# Side-chain replacements in an antibody Fv designed against a bacterial glyoxalase

The target was a glyoxalase from Alphaproteobacteria: MRVADAYPLITTSALAATRDFHVRHLGATVVFEASWFVMLQLPAEDGGRPFTVAYMTPEHPSTPPGPEAFDGKGMILTLQVASADKAHTALKAGGAPIVYGPADEPWGQRRFMTRDPAGVLIDVVEQTQPQAGFWERYGVKAD

The starting Fv had the following chains: VH: DVQLQQSGAELVRPGASVKLSCKASGYKFTNYIMHWVKQTPVHGLEWIGAILMSFGIPAYSQKFKGKATKTADKSSSTAYMELRSLTSEDSAVYYCTISTLRILGFQYWGQGTLVTVSS VL: DIVMTQSPKSMSMSVGERVTLSCKASENIRTNLSWYQQKPEQSPKLLIYGASKRFTGVPDRFTGSGSATDFTLTLSSVQAEDLADYYCGQHFQSVRTFGAGTKLELK

A model of the two together, with the target as the first chain:
Amino acid sequence: MRVADAYPLITTSALAATRDFHVRHLGATVVFEASWFVMLQLPAEDGGRPFTVAYMTPEHPSTPPGPEAFDGKGMILTLQVASADKAHTALKAGGAPIVYGPADEPWGQRRFMTRDPAGVLIDVVEQTQPQAGFWERYGVKAD
Amino acid sequence: DVQLQQSGAELVRPGASVKLSCKASGYKFTNYIMHWVKQTPVHGLEWIGAILMSFGIPAYSQKFKGKATKTADKSSSTAYMELRSLTSEDSAVYYCTISTLRILGFQYWGQGTLVTVSS
Amino acid sequence: DIVMTQSPKSMSMSVGERVTLSCKASENIRTNLSWYQQKPEQSPKLLIYGASKRFTGVPDRFTGSGSATDFTLTLSSVQAEDLADYYCGQHFQSVRTFGAGTKLELK
């Protein structure tokens, strides 16, 4: 199988608030919007493809599998960025909830987390150097 | 090349309905948005609504809810817009146009369909 | 809805002159602005998207600039075939809106 595109489609009863969160805090553009469906694109770095995330309400006119709203569990949306601290400052100043960090992780990330109104945990990550010896402590040999 | 071919001019009576068509060639419907735009000398360009072709989901501006209904036939690469309960205010040129996930501007336009509502 | 305001309403120019058209948004739309050209009895044609990116086949003399609320379209040297109406349109919100246009005429 070869795919032409792929993106998450997440159910939420908080469609408008979720759209507004992504537009206000994550720089999203609304590609398409109906009363029960929204398609968003997050801006990519230079020359990259914009990243699509879609949301719909559980009460939509068709009856496809999975009409229940997302319950906030078992998913993390990870956004890799150039500077976690710049992103954190902007989101906090804009009034987004900060639910974790910013923190330096021993595996080589500086990150913080926010949560959108649909309950999606969003992990905003900058790659850094791991702590010396971290991976060796977990049985991963250094290359 | 991508081309959007619209149905011909319509002369209709007040209270009637009209169904406009827009056929895309040189382009697959997957992951594209077909839009409809009204043009009059008084109001200029007005966005009517769109259909997300991959799902067949219609969206409308608040002004055109109840006036316009949009459908699509993916097998023929054709989008339709039905305008109901026509009045003289509906006399206009109607365009179909495409945006994509990469370019959100309206990059390809049909030739336009003139609708004239007269008694 | 986001209101798009264009100025001037019309402009008369000679071939070879530099032209600057203005488009202002009623709220911050970042760079989500497109410019369109419409010649008499023709459909609109995309010139610029994303405020500054030229669409395929658009001559280098067309340059878009601006962000947030203030945008310009500049023709560095007007040609006879550039006589048209010019519209800006925002694609920041799903409800798309357009300016009233600027008519470019040859003296």

The site centered on the target strands spanning Thr29 to Gln41, where hydrophobic side chains lay beside exposed backbone groups. VH covered Val31, Phe32, Trp36 and Phe37, while VL formed hydrogen bonds to Glu33 and the backbone of Val23, Gly27 and Ala28.

Antibody residues are marked VH or VL and numbered sequentially along each chain; unmarked residues belong to the target. Each mutant was made from, and compared with, the best design so far, termed the reference. All structures and binding effects were computed, not measured.

## 1. VL H91F

VL His91, in CDR-L3, only grazed Thr29. Its replacement by phenylalanine was predicted to stabilize the complex, and the mutant became the reference. The new ring was equally peripheral, but VL Arg96 gained hydrogen bonds to the backbone of Val30 and Val31, suggesting an indirect effect on how the loop sat.

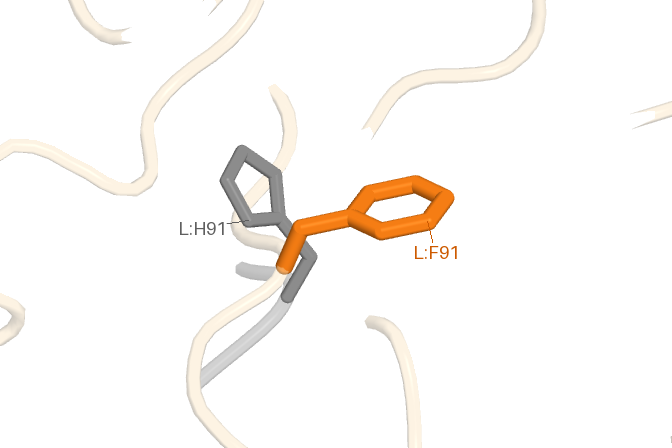
VL H91F, with no target residue near enough to draw; close-ups show old side chains in gray, new ones in orange and target residues in blue. In every panel, a dashed line is a polar contact in that particular model; only those that persist from model to model count as bonds in the text.

## 2. VH F29S

Serine replaced VH Phe29, a CDR-H1 residue without steady target contact. The change was computed to be neutral and was not kept. The serine merely brushed Ala4, consistent with a position outside the main interface.

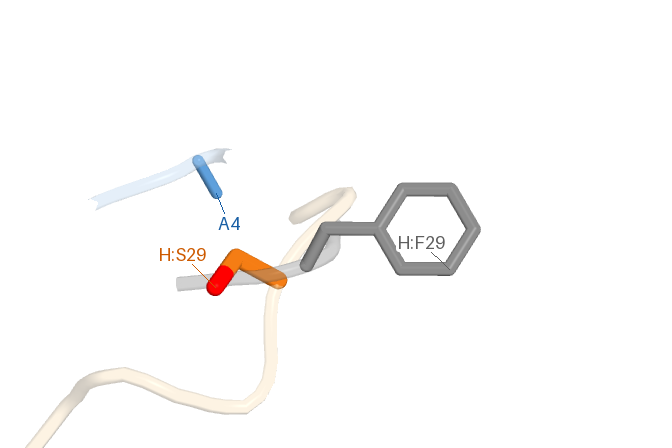
VH F29S beside target Ala4.

## 3. VH I51L

VH Ile51, in CDR-H2, lay at the fringe of Phe32. Leucine left predicted binding about the same, and the reference stood. Contact with Phe32 remained marginal, although neighboring VH Leu52 now reached Met39.

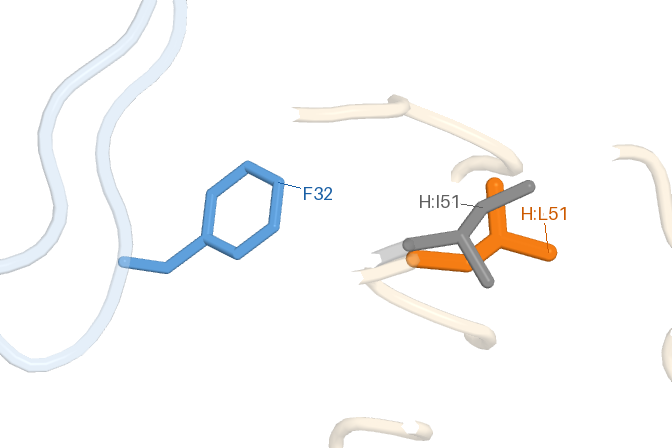
VH I51L beside target Phe32.

## 4. VH F55K/VL Q93I

VH Phe55 rested against Phe37, whereas VL Gln93 had no lasting partner. Together, the replacements were predicted to strengthen binding, and both were carried forward. VH Lys55 still lay against Phe37, presumably through its methylene groups, and VL Ile93 skimmed Val30. VL Phe92 gained a main-chain hydrogen bond with Val30, and VH Leu52 met Met39. These additions may explain the gain, which could not be assigned to either replacement alone.

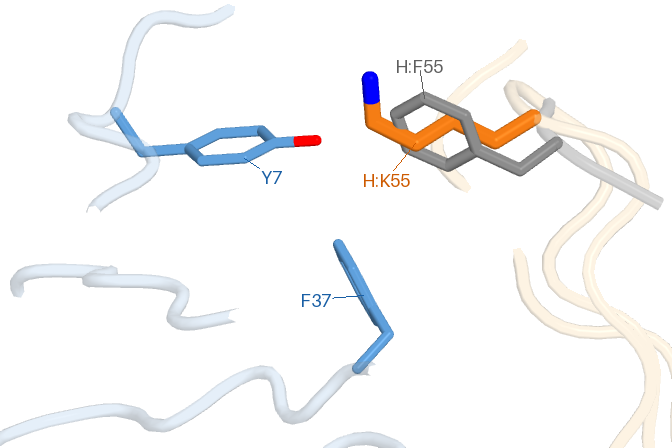
VH F55K with target Tyr7 and Phe37.

## 5. VL S94L/R96Y

VL Ser94 was hydrogen-bonded to Glu33, and VL Arg96 to the backbone of Val30 and Val31. The double replacement was computed to be unfavorable and was discarded. Tyrosine preserved the backbone bonds, while leucine made only packing contacts with Val30 and Glu33. Exchanging a hydroxyl for hydrocarbon beside a carboxylate was a plausible cost.

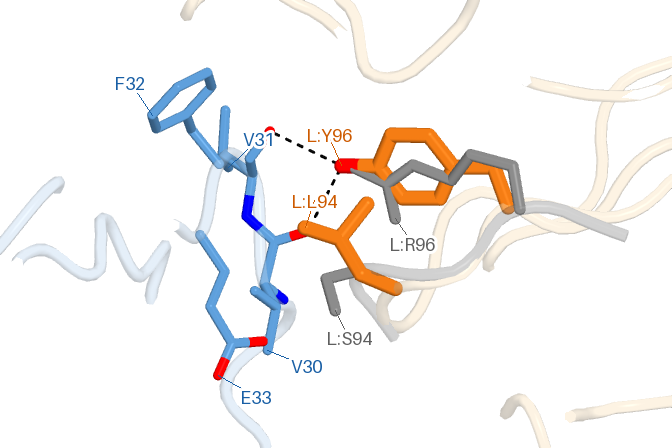
VL S94L/R96Y along target Val30 to Glu33.

## 6. VL N32R

In CDR-L1, VL Asn32 made glancing contact with Thr29. Arginine was predicted to weaken binding, so asparagine stayed. The longer side chain nevertheless packed against Thr29 and formed hydrogen bonds to it and to the Gly27 backbone. The contacts did not explain the result.

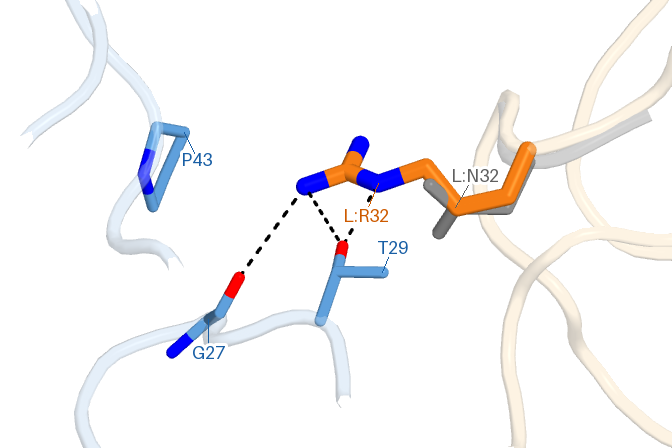
VL N32R with target Gly27, Thr29 and Pro43.

## 7. VL F91A/S94Y

This mutant altered VL Phe91, at the edge of Thr29, and VL Ser94, the partner of Glu33. It was predicted to destabilize the complex and was set aside. Tyrosine covered Val30, Phe32 and Glu33 without bonding to the carboxylate, and VL Phe92 and VL Arg96 lost their hydrogen bonds to Val30. Either change in bulk could have shifted CDR-L3 along the strand.

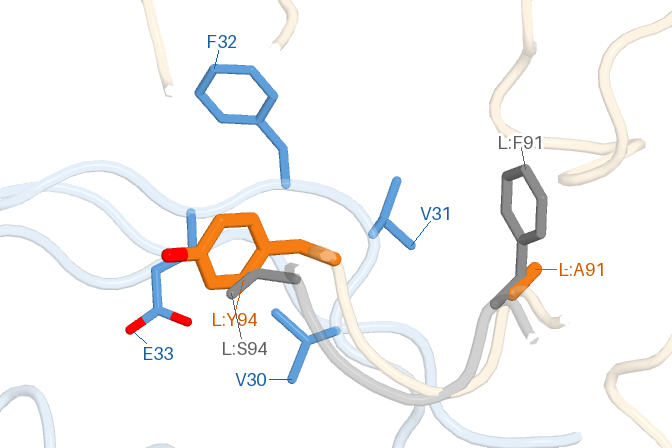
VL F91A/S94Y with target Val30 to Glu33.

## 8. VH I51V

VH Ile51, still scarcely touching Phe32, was shortened to valine. The computed effect was negligible, and isoleucine was retained. Valine made the same faint contact, and VH Asn31 gained a hydrogen bond to Asp5. The position appeared tolerant of similar aliphatic residues.

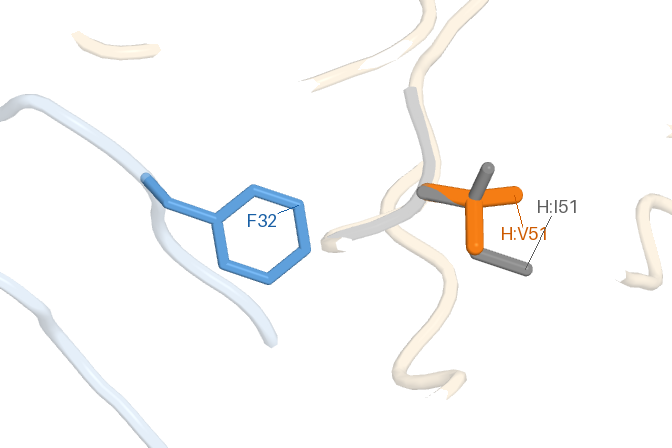
VH I51V beside target Phe32.

## 9. VH A59F

VH Ala59 placed its methyl group against Phe32. Phenylalanine here was computed to be unfavorable and was not adopted. The ring reached Glu33 and Ala34 as well as Phe32, but may have crowded a space better suited to a small residue.

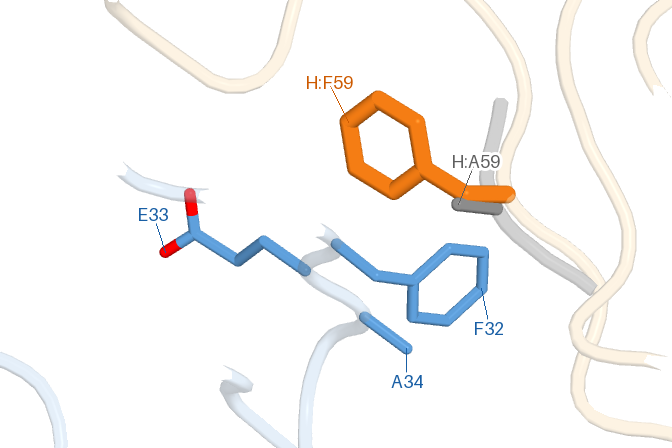
VH A59F with target Phe32, Glu33 and Ala34.

## 10. VL S94T/V95P

VL Ser94 bonded to Glu33, while adjacent VL Val95 had no steady target contact. Replacing both was predicted to stabilize the complex, giving a new reference. Threonine kept the hydrogen bond, proline stayed off the target, and VL Ile93 settled against Val30. A β-branched residue followed by proline may have restricted the loop to a suitable shape, although their contributions were not separated.

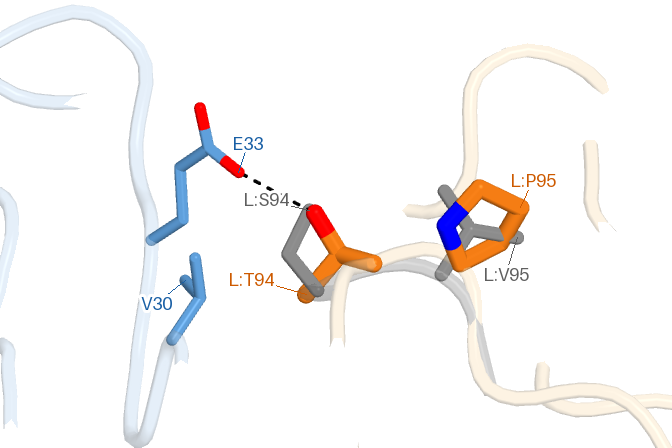
VL S94T/V95P with target Val30 and Glu33.

## 11. VH L52F/L104F

VH Leu52 sat among Phe32, Phe37 and Met39, and VH Leu104, in CDR-H3, lay against Thr29. The two phenylalanines were predicted to weaken binding greatly, and both leucines remained. VH Phe52 kept the same partners, while VH Phe104 added Val31 and Gln41. The rigid rings may have fitted poorly, but the contacts did not reveal which was responsible.

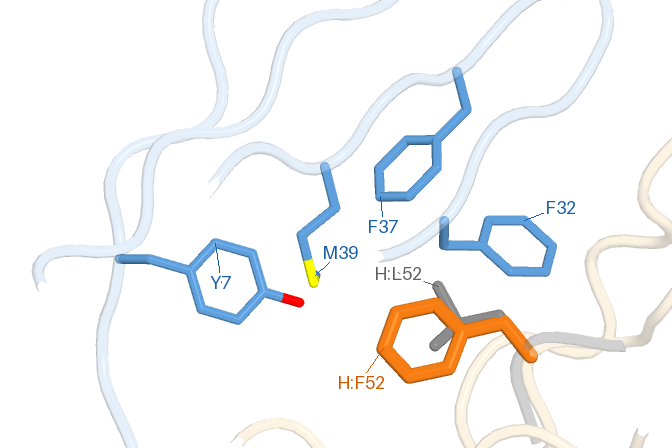
VH L52F with target Tyr7, Phe32, Phe37 and Met39.

## 12. VL I93Q/T94S

VL Ile93, against Val30, and VL Thr94, bonded to Glu33, were returned to their starting identities. The reversion was computed to be unfavorable and was dropped. Glutamine found no steady partner, and serine only grazed Glu33. A hydroxyl alone thus seemed insufficient without a loop that held it in place.

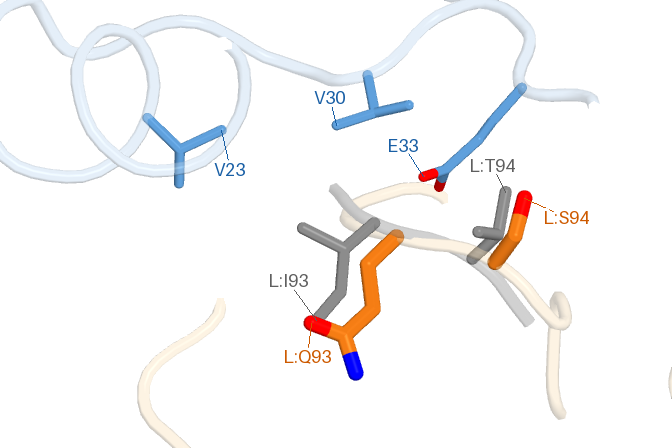
VL I93Q/T94S with target Val23, Val30 and Glu33.

## 13. VH L52Q/VL T94A

VH Leu52 contacted Phe32, Phe37 and Met39, and VL Thr94 engaged Glu33. Their replacement was predicted to destabilize the complex, leaving the reference unchanged. Glutamine lost Phe37, and alanine lacked a hydroxyl for Glu33. Both the amide in a hydrophobic patch and the missing bond could have contributed.

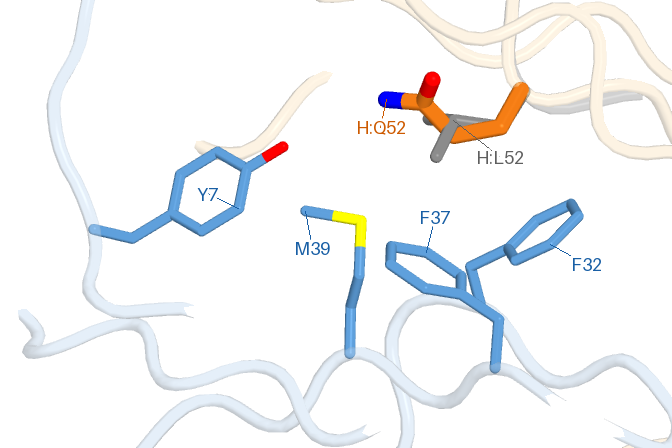
VH L52Q with target Tyr7, Phe32, Phe37 and Met39.

## 14. VL R96S

Serine took the place of VL Arg96, which bonded to the backbone of Val30 and Val31. This single replacement was predicted to weaken binding and was rejected. Serine, apparently too short to reach the strand, made no lasting contact. VL Ile93 also lost its packing and VL Thr94 its hydrogen bond, suggesting that arginine anchored the surrounding loop.

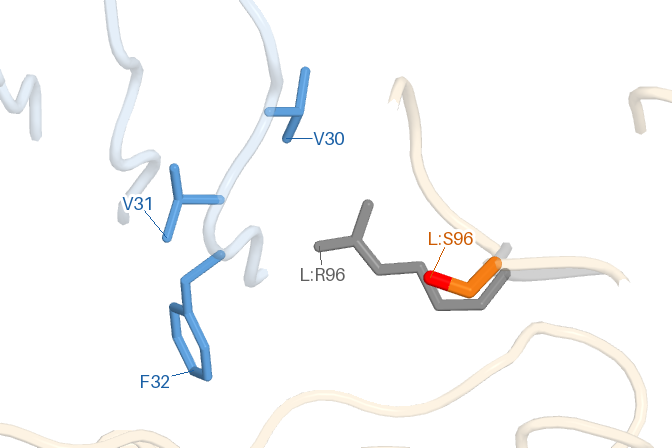
VL R96S with target Val30, Val31 and Phe32.

## 15. VL F92K/I93V

VL Phe92 lay against Val23 and Thr29 and shared a main-chain hydrogen bond with Val30, which VL Ile93 also contacted. Predicted stability hardly changed, and the mutant was not kept. Side-chain packing diminished at both positions, but lysine preserved the main-chain bond, which may have mattered more.

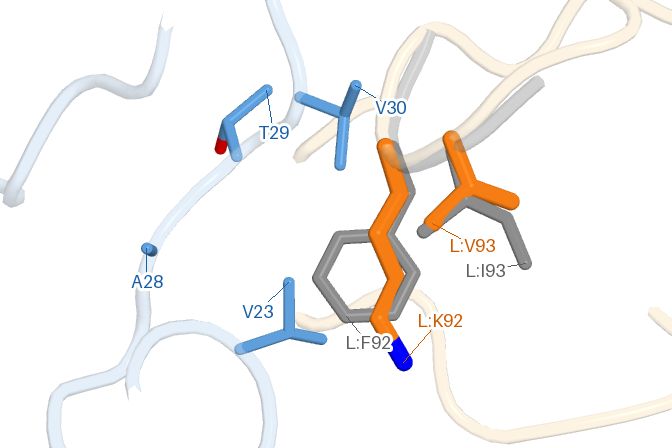
VL F92K/I93V with target Val23, Ala28, Thr29 and Val30.

## 16. VH I57L/VL T94N

VH Ile57 nestled among Phe32, Trp36 and Phe37, and VL Thr94 bonded to Glu33. The pair of replacements was computed to be unfavorable, so the reference held. Leucine retained the aromatic partners and added Ala34, whereas asparagine scarcely reached Glu33. The lost hydrogen bond was a likely cost, though altered branching at VH 57 could also have mattered.

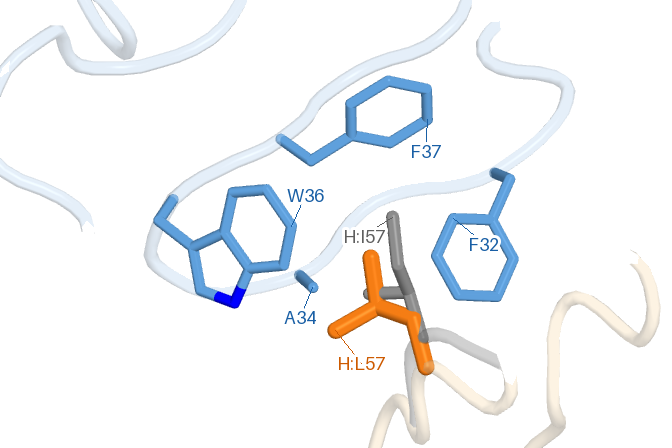
VH I57L with target Phe32, Ala34, Trp36 and Phe37.

## 17. VH L101F/VL F91H

VH Leu101 bonded through its backbone to Gln41, while VL Phe91 lightly touched Thr29 and Val31. The mutant was predicted to weaken binding and was discarded. VH Phe101 kept the bond and added packing against Val31 and Met39, but VH Leu52 lost Met39, VH Leu104 lost Thr29, and VL Arg30 lost its bond to Val23. Undoing the favorable VL H91F replacement may have accounted for part of the decline.

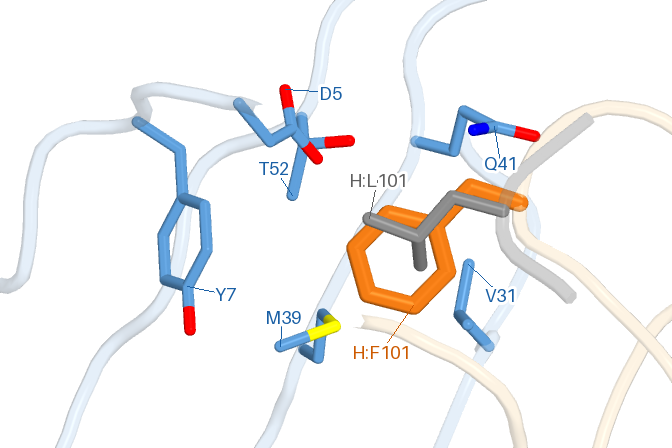
VH L101F with nearby target residues, including Val31, Met39 and Gln41.

## The resulting design and the preferences of the site

The best design was mutant 10, carrying VH F55K and VL H91F/Q93I/S94T/V95P: VH: DVQLQQSGAELVRPGASVKLSCKASGYKFTNYIMHWVKQTPVHGLEWIGAILMSKGIPAYSQKFKGKATKTADKSSSTAYMELRSLTSEDSAVYYCTISTLRILGFQYWGQGTLVTVSS VL: DIVMTQSPKSMSMSVGERVTLSCKASENIRTNLSWYQQKPEQSPKLLIYGASKRFTGVPDRFTGSGSATDFTLTLSSVQAEDLADYYCGQFFITPRTFGAGTKLELK

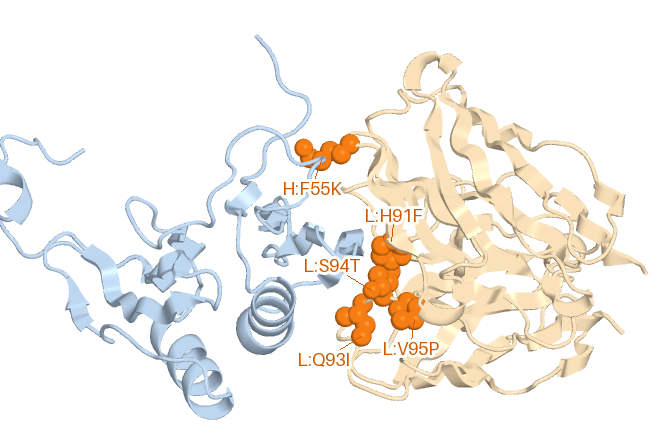
The final complex, with the target in pale blue, the Fv in pale orange and side chains that differ from the start as orange spheres.

Together, these replacements were predicted to strengthen binding greatly over the starting Fv, although confidence in the modelled interface was moderate.

On the VH side, the predictions favored an aliphatic surface over Phe32, Trp36, Phe37 and Met39, with leucine at 52, isoleucine at 57 and a small residue at 59; lysine was accommodated at 55. On the VL side, they favored a CDR-L3 fastened along Val30 to Glu33 by the main chain at 92, a well-placed hydroxyl at 94 and a long hydrogen-bond donor such as arginine at 96. VL Phe91, and possibly VL Pro95, appeared to support this arrangement indirectly.

The predictions argued against shortening VL 96 to serine, placing arginine at VL 32 or adding a ring at VH 59. On the evidence of paired replacements only, they also disfavored losing the bond to Glu33, making VH 52 polar, and enlarging the VH interface leucines to phenylalanine. Extra contacts alone were a poor guide to predicted binding.